# Side-chain swaps in a nanobody against a DUF1905 protein

The site on this bacterial DUF1905 domain-containing protein poses a mixed chemical problem. A binder has to cover aromatic rings displayed on strands while also accommodating a loop of small residues and a neighbouring pair of opposite charges.

Target sequence: MEGITVTVPLWRWQPATAPGAWYFVAIEGDAADRVRLAAISGQWLDGLRGFGSARVEARIGDSSWTTSVFPHRESGGWLLPVKAAIRKAEGLGEGDAVTVTVSL

Starting nanobody (VHH) sequence: QWQLVESGGGLVQAGGSLRLSCTASGFTFIEYGMGWYRQTAGNEREWVAFIIFDADARYADSVKGRFTISRDNAKNTVYLQMNSLKPEDTAVYYCAADLVGRRTDFHWGQGTPVTVSS

Structure prediction before any mutation:
């Protein structure tokens, strides 16, 4: 499976009901459609994911890790969480342009 | 219509354990972060734990190492496993759902009482 690469801002979400924040990149548009098609193919090969997420290998800079992308109804795309260890390793903060590659 | 229904509260001796459950309906569960809160009489609601997606969890300092939040996305259910309970854990425990990416789309449950006797 080929990787899907986007360059998008890192954004911060603070829940209304909990302290602290989470950080994401959003995969939208044609890239999101490609992720959806790849996930459907992988779902056929690896079985069904019942809640709409897709498992990916993610790469930002020198960091690679296995994670999931989650549906984001408002945009029709996917959210990719970027945890603190990755942000620290890659020197990323809110609003920074992030080049991320996901593959299934 | 959305619903959050808590269960599993009750009376327990100090040092004991309880497992709370909160079953959600009426919204797409995976898109919401799920949390537990507690409130004692005369005080503000206190955040206890919060989890997004399938495993990204955070805890208040007062419960770290004793409480574990988890979720079963196939069953639309979030859990709070409470171990090594203390009398100060006595409260009404509330489930909450918070739409990831928004601050204006959130829901509260009705609460389940927990009493920890000394």

Structures and effects on binding alike are a prediction model's estimates, presumably reasonable but not measured. Numbering runs sequentially along each chain and follows no antibody scheme. Residues belong to the binder unless marked as the target's. Each round makes its swaps on the baseline, the best design so far, and is judged against it.

1. The variant with methionine in place of Phe53 is predicted to bind better and becomes the baseline. In CDR2, the phenylalanine lies against target Phe24, Phe70 and Pro81, whereas methionine keeps only the aromatic partners. A flexible chain may fit these rings more comfortably, but the contacts alone do not explain the gain, particularly as Glu31 loses its salt bridge to target Arg73.

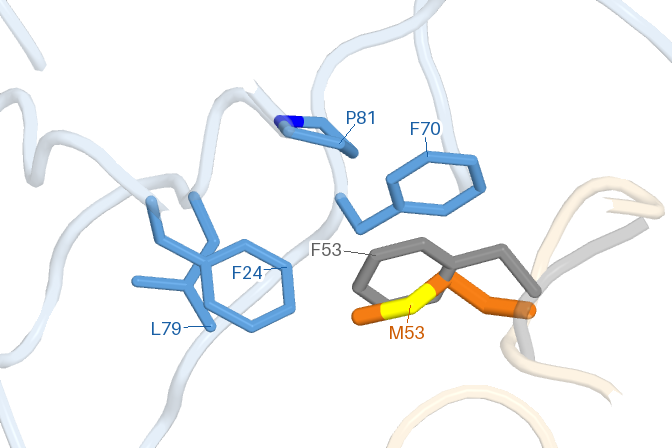
Methionine (orange) in place of Phe53 (gray), with target Phe24, Phe70, Leu79 and Pro81 (blue). Dashes in these pictures mark polar contacts in a single prediction; a bond that most other predictions lack is treated as absent in the text.

2. Carrying glutamine in place of Thr28, the binder improves in predicted binding, and the swap is kept. Both side chains only graze target Arg73 from CDR1. Elsewhere, Asp54 gains contact with target Pro81 and Asp56 stops resting on target Trp22, neither of which clearly accounts for the result.

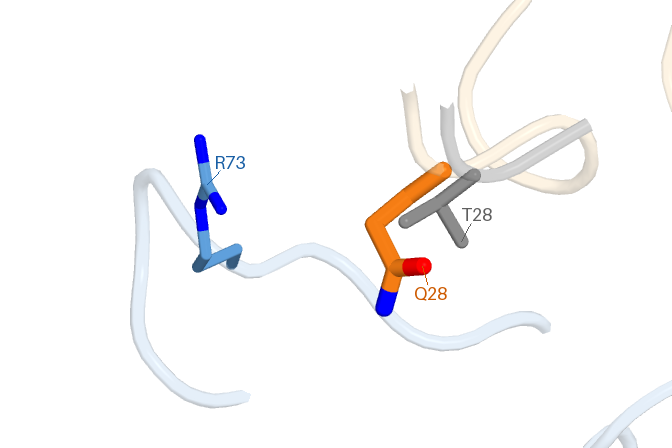
Glutamine in place of Thr28, with target Arg73.

3. For phenylalanine in place of Asp98, the prediction is much weaker binding. This CDR3 aspartate hydrogen-bonds to the backbone of target Ala16 and Thr17. The ring preserves packing against target Trp13, Pro15 and Ala16 but cannot make those bonds, which probably leaves the loop backbone without a polar partner.

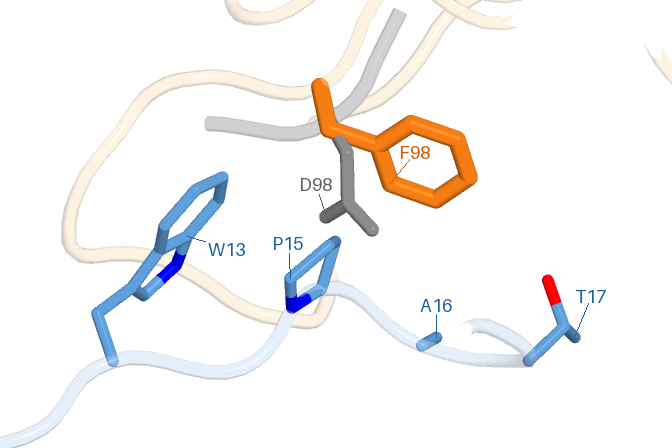
Phenylalanine in place of Asp98, with target Trp13, Pro15, Ala16 and Thr17.

4. With glutamate in place of Gly101, the modelled interaction loses considerable strength. The CDR3 glycine lightly brushes target Trp11, Trp13, His72 and Glu74. Glutamate adds a hydrogen bond to target His72 but brings its negative charge close to target Glu74. Repulsion, perhaps with the loss of glycine's backbone freedom, appears to outweigh the new bond.

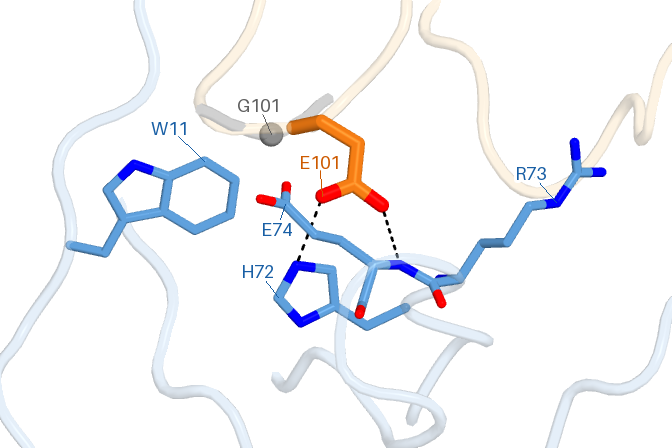
Glutamate in place of Gly101, with target Trp11, His72, Arg73 and Glu74.

5. The variant with phenylalanine back in place of Met53 shows greatly reduced computed binding. The ring adds target Leu79 and Pro81 to its contacts, yet backbone hydrogen bonds from Leu99 to target Trp13 and from Arg102 to target Glu74 disappear. Extra local packing may come at the expense of CDR3's fit.

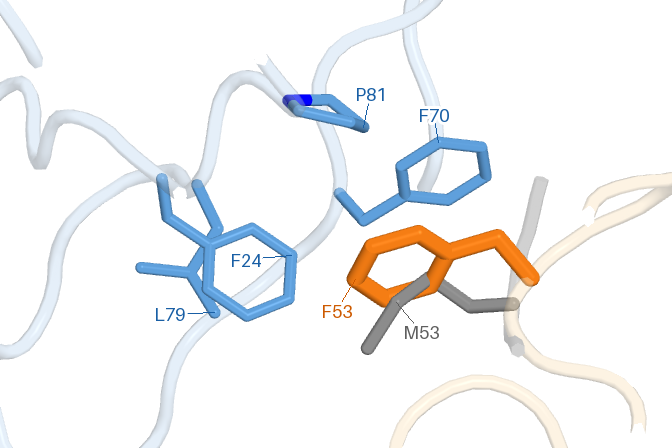
Phenylalanine in place of Met53, with target Phe24, Phe70, Leu79 and Pro81.

6. The variant with tyrosine in place of Asp98 and leucine in place of Arg103 is predicted to bind far worse and is dropped. Leucine removes a CDR3 positive charge near target Arg73 but makes no lasting contact. Tyrosine forfeits the bonds to the backbone of target Ala16 and Thr17. That loss echoes round 3, although the effects of the swaps are not separated here.

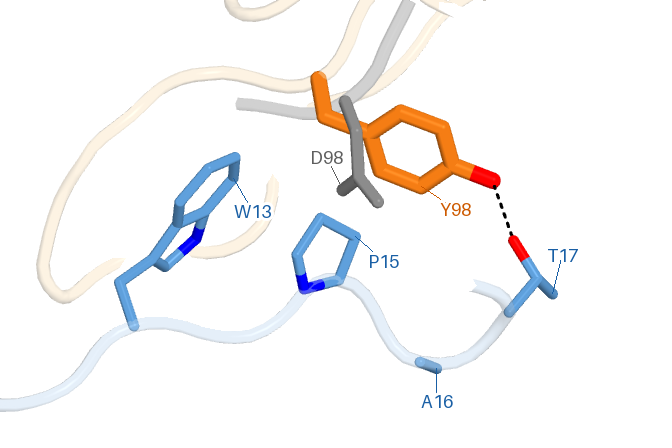
Tyrosine in place of Asp98, with target Trp13, Pro15, Ala16 and Thr17.

7. Carrying tryptophan in place of both Phe50 and Arg58, the binder is severely impaired in predicted binding. In CDR2, Phe50 nestles among target Trp13, Pro15, Ala18 and Trp22, and the larger ring retains only the proline and target Trp22. Trp58 lies against target Gly20 and Trp22 but lacks arginine's hydrogen bond to the backbone of target Ala21. Either swap could be responsible.

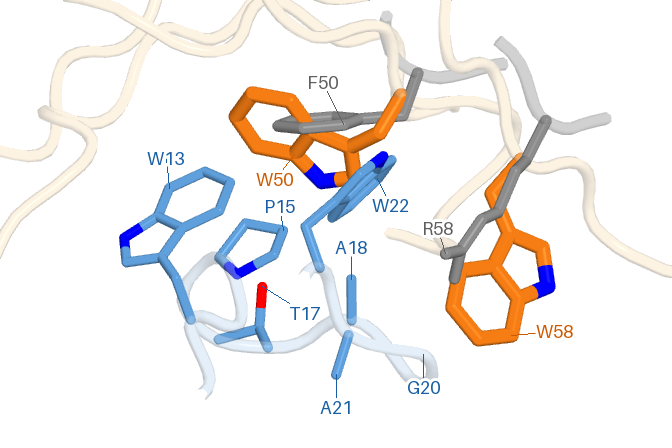
Tryptophans in place of Phe50 and Arg58, with target Trp13, Pro15, Ala18, Gly20, Ala21 and Trp22.

8. For asparagine in place of Phe50, computed binding falls far below the baseline. The small amide loses target Trp13 and only skims target Pro15, Ala18 and Trp22. This single swap suggests that the largely nonpolar patch needs the broad face of a phenyl ring.

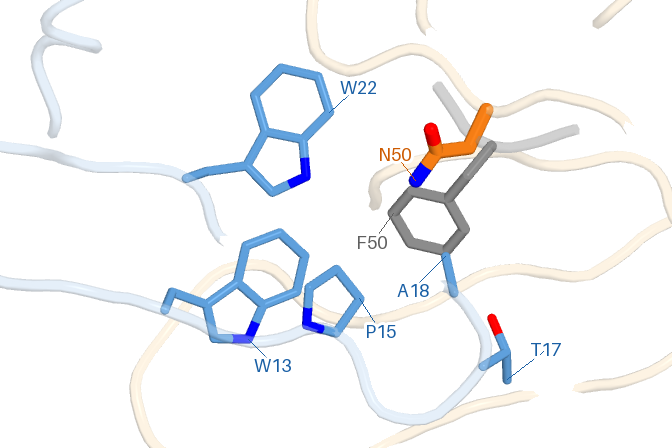
Asparagine in place of Phe50, with target Trp13, Pro15, Ala18 and Trp22.

9. With leucine in place of Phe50 and valine in place of Ala96, the interaction is expected to weaken sharply. Leucine is hydrophobic but here falls short of target Trp13. In CDR3, valine gains contact with target Thr17, while framework Tyr37 loses a hydrogen bond to that residue. Both changes may contribute.

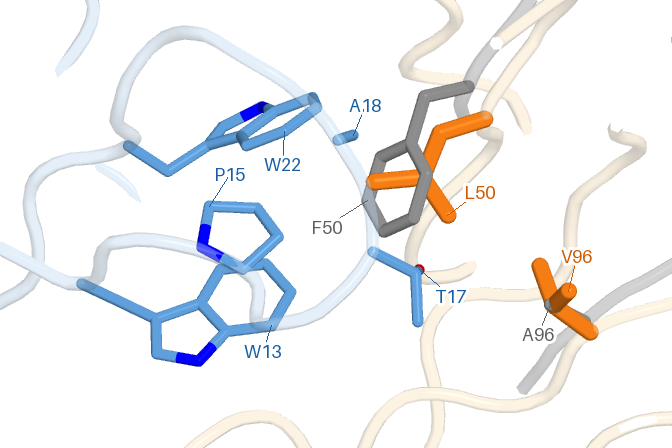
Leucine in place of Phe50 and valine in place of Ala96, with target Trp13, Pro15, Thr17, Ala18 and Trp22.

10. The variant with proline in place of Met53 shows reduced binding in the model. Proline keeps target Phe70 but not target Phe24, and Asp56 loses its hydrogen bond to target Trp22. The short, closed side chain presumably cannot bridge the rings as methionine does.

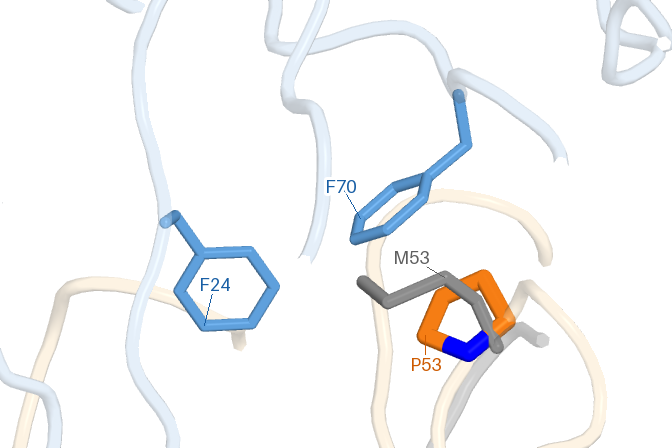
Proline in place of Met53, with target Phe24 and Phe70.

11. The variant with isoleucine in place of Met53 is set aside, with far worse predicted binding. Isoleucine exchanges target Phe24 for target Ser68, and although it still touches target Phe70, Ile30 and Asp54 no longer do. Hydrophobicity alone seems insufficient, and branching near the backbone may disturb the neighbours.

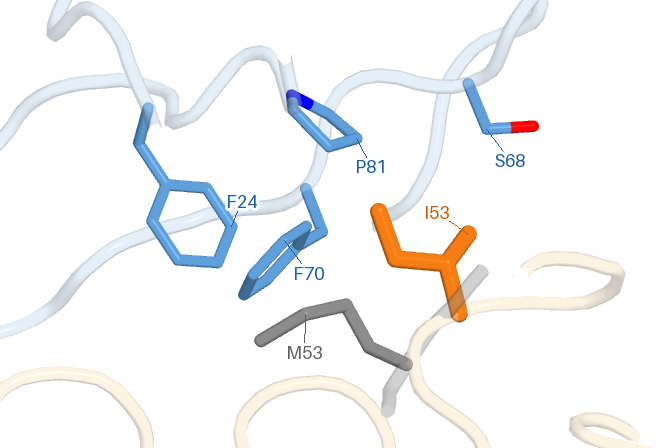
Isoleucine in place of Met53, with target Phe24, Ser68, Phe70 and Pro81.

12. Carrying valine in place of Phe50 and asparagine in place of Asp56, the binder is expected to bind much less well. Of the phenyl ring's partners, valine reaches only target Ala18. Asparagine, also in CDR2, gives up the hydrogen bond to target Trp22 and the contact with target Lys83. The lost ring contacts resemble round 8, but the second swap may add to the cost.

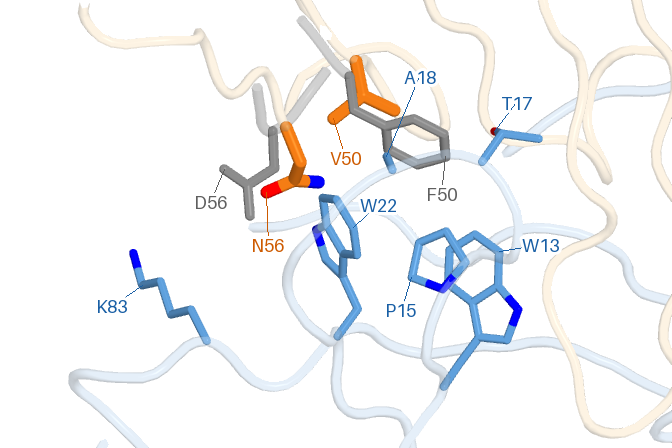
Valine in place of Phe50 and asparagine in place of Asp56, with target Trp13, Pro15, Ala18, Trp22 and Lys83.

13. For leucine in place of Asp98, the prediction is a large loss of binding. Leucine stays against target Trp13 and Pro15 without bonding to the backbone of target Ala16 and Thr17. Because it is roughly the shape of aspartate, missing hydrogen bonds explain the results at this position more plausibly than aromatic bulk does.

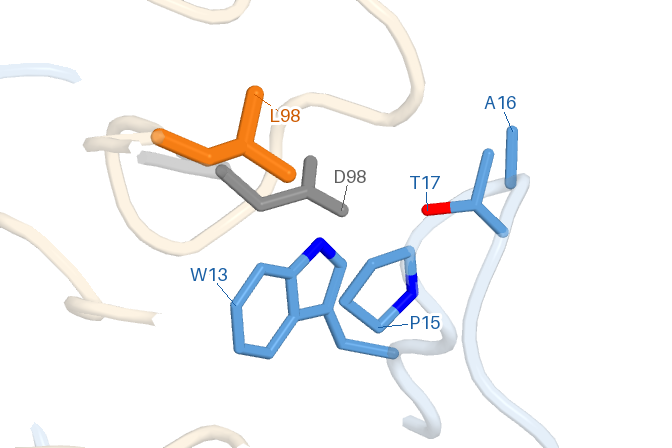
Leucine in place of Asp98, with target Trp13, Pro15, Ala16 and Thr17.

14. With isoleucine in place of Asp56 and lysine in place of Arg103, the computed interaction loses strength. Isoleucine sheds the hydrogen bond to target Trp22 and the contact with target Lys83, and scarcely meets the indole ring. Lysine avoids arginine's closeness to target Arg73 but only grazes target Glu74. Neither swap appears to replace what is lost.

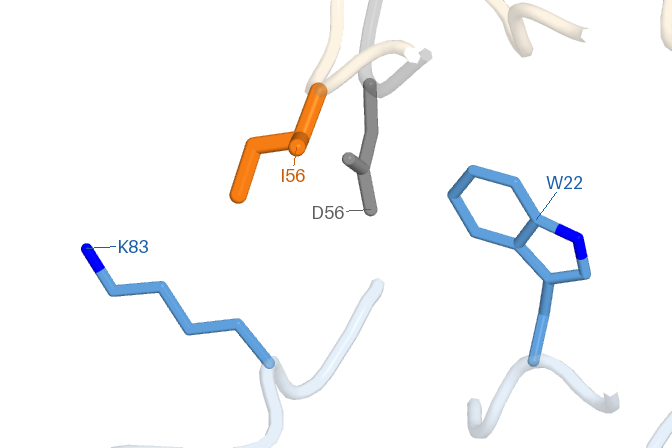
Isoleucine in place of Asp56, with target Trp22 and Lys83.

15. The variant with glycine in place of Ala55 and valine in place of Asp56 shows improved predicted binding and becomes the baseline. Position 55 has no persistent target contact before or after. Valine trades aspartate's hydrogen bond for packing against target Trp22, which isoleucine hardly achieves in round 14. Glycine may let CDR2 settle into that arrangement, but the gain belongs to the pair.

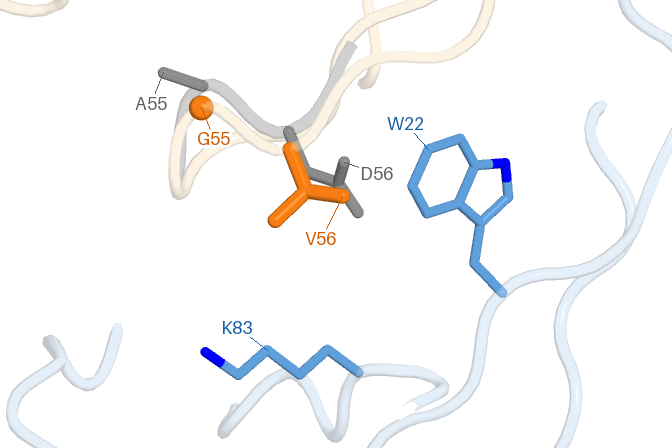
Glycine in place of Ala55 and valine in place of Asp56, with target Trp22 and Lys83.

16. The variant with leucine in place of Phe50 and methionine in place of Arg58 is modelled as binding far worse and is discarded. This time leucine reaches target Trp13 but misses target Ala18, again covering only part of the patch. Methionine rests on target Gly20 and Trp22 but cannot donate arginine's hydrogen bond to the backbone of target Ala21. The share of each swap is unresolved.

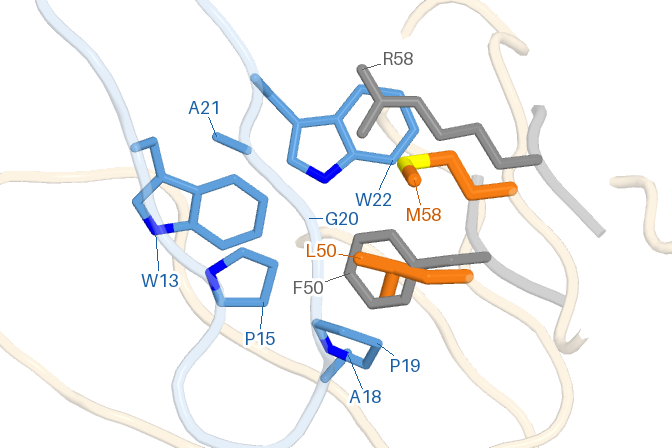
Leucine in place of Phe50 and methionine in place of Arg58, with target Trp13, Ala18, Gly20, Ala21 and Trp22.

17. Carrying serine in place of Glu31 and asparagine in place of Met53, the binder is greatly impaired in computed binding. In CDR1, serine bonds to the backbone of target Pro71, but glutamate's salt bridge, hydrogen bond and packing with target Arg73 are gone. Asparagine loses target Phe24. A new salt bridge from Asp105 to target Arg73 apparently does not offset the combined losses.

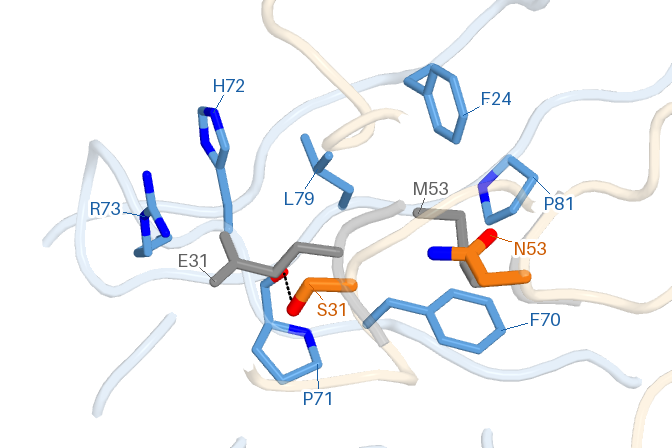
Serine in place of Glu31 and asparagine in place of Met53, with target Phe24, Phe70, Pro71 and Arg73.

18. For tyrosine in place of Asp54, predicted binding is much weaker than the baseline's. Both CDR2 side chains lie against target Phe70 and Pro81, so the local contacts offer no explanation. Elsewhere, Ile52 loses target Pro81, Val100 loses target Trp11 and Trp108 loses target Thr17, suggesting that the bulky ring shifts how the binder sits.

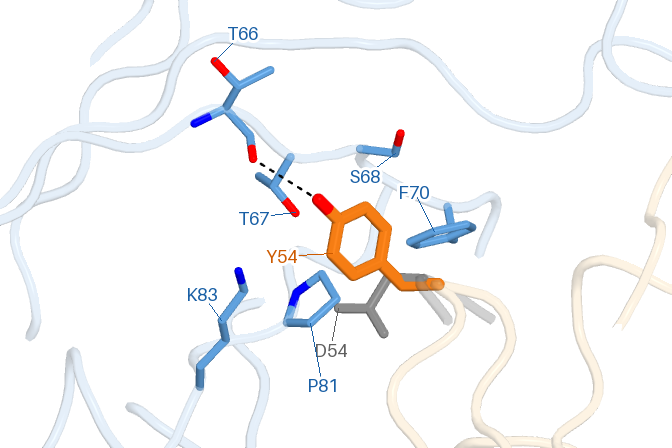
Tyrosine in place of Asp54, with target Ser68, Phe70, Pro81 and Lys83.

The best design overall is the baseline from round 15, which carries Gln28, Met53, Gly55 and Val56. It is predicted to bind far better than the start, and its interface is modelled with confidence.

Final sequence: QWQLVESGGGLVQAGGSLRLSCTASGFQFIEYGMGWYRQTAGNEREWVAFIIMDGVARYADSVKGRFTISRDNAKNTVYLQMNSLKPEDTAVYYCAADLVGRRTDFHWGQGTPVTVSS

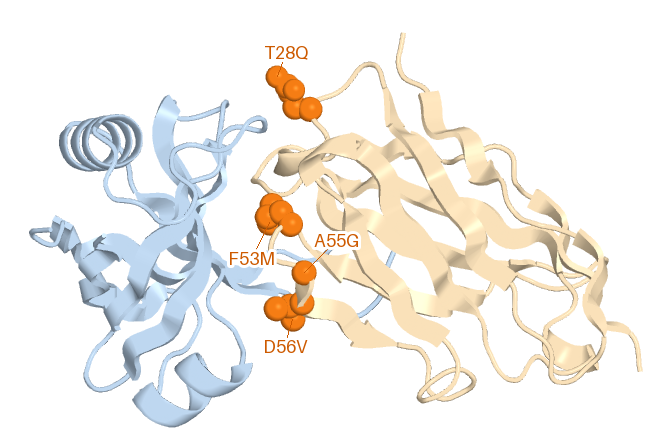
The final complex, with the target pale blue, the binder pale orange and the side chains that differ from the start as orange spheres.

Along the target loop from Pro15 to Ala21, the predictions favor polar partners supported by aromatic packing. Asp98 bonds to target Ala16 and Thr17, and every nonpolar or aromatic replacement tried accompanies much weaker predicted binding. Phe50 spans target Trp13, Pro15, Ala18 and Trp22, coverage that none of the larger, smaller or polar alternatives reproduces. Tyr37 and Arg58 add hydrogen bonds, and Trp47, Phe106 and Trp108 add packing, although none of these is tested alone.

Over the target's aromatic strands, the predictions favor hydrophobic side chains of moderate size: flexible methionine at 53 against target Phe24 and Phe70, and valine at 56, paired with glycine at 55, against target Trp22. The unvaried Ile30, Ile52 and Val100 extend this cover. At the charged edge, Glu31 pairs with target Arg73 and Arg102 with target Glu74, and glutamine is preferred to threonine at 28. The models argue against large rings at 53 or 54, proline or isoleucine at 53, and a negative charge at 101 beside target Glu74.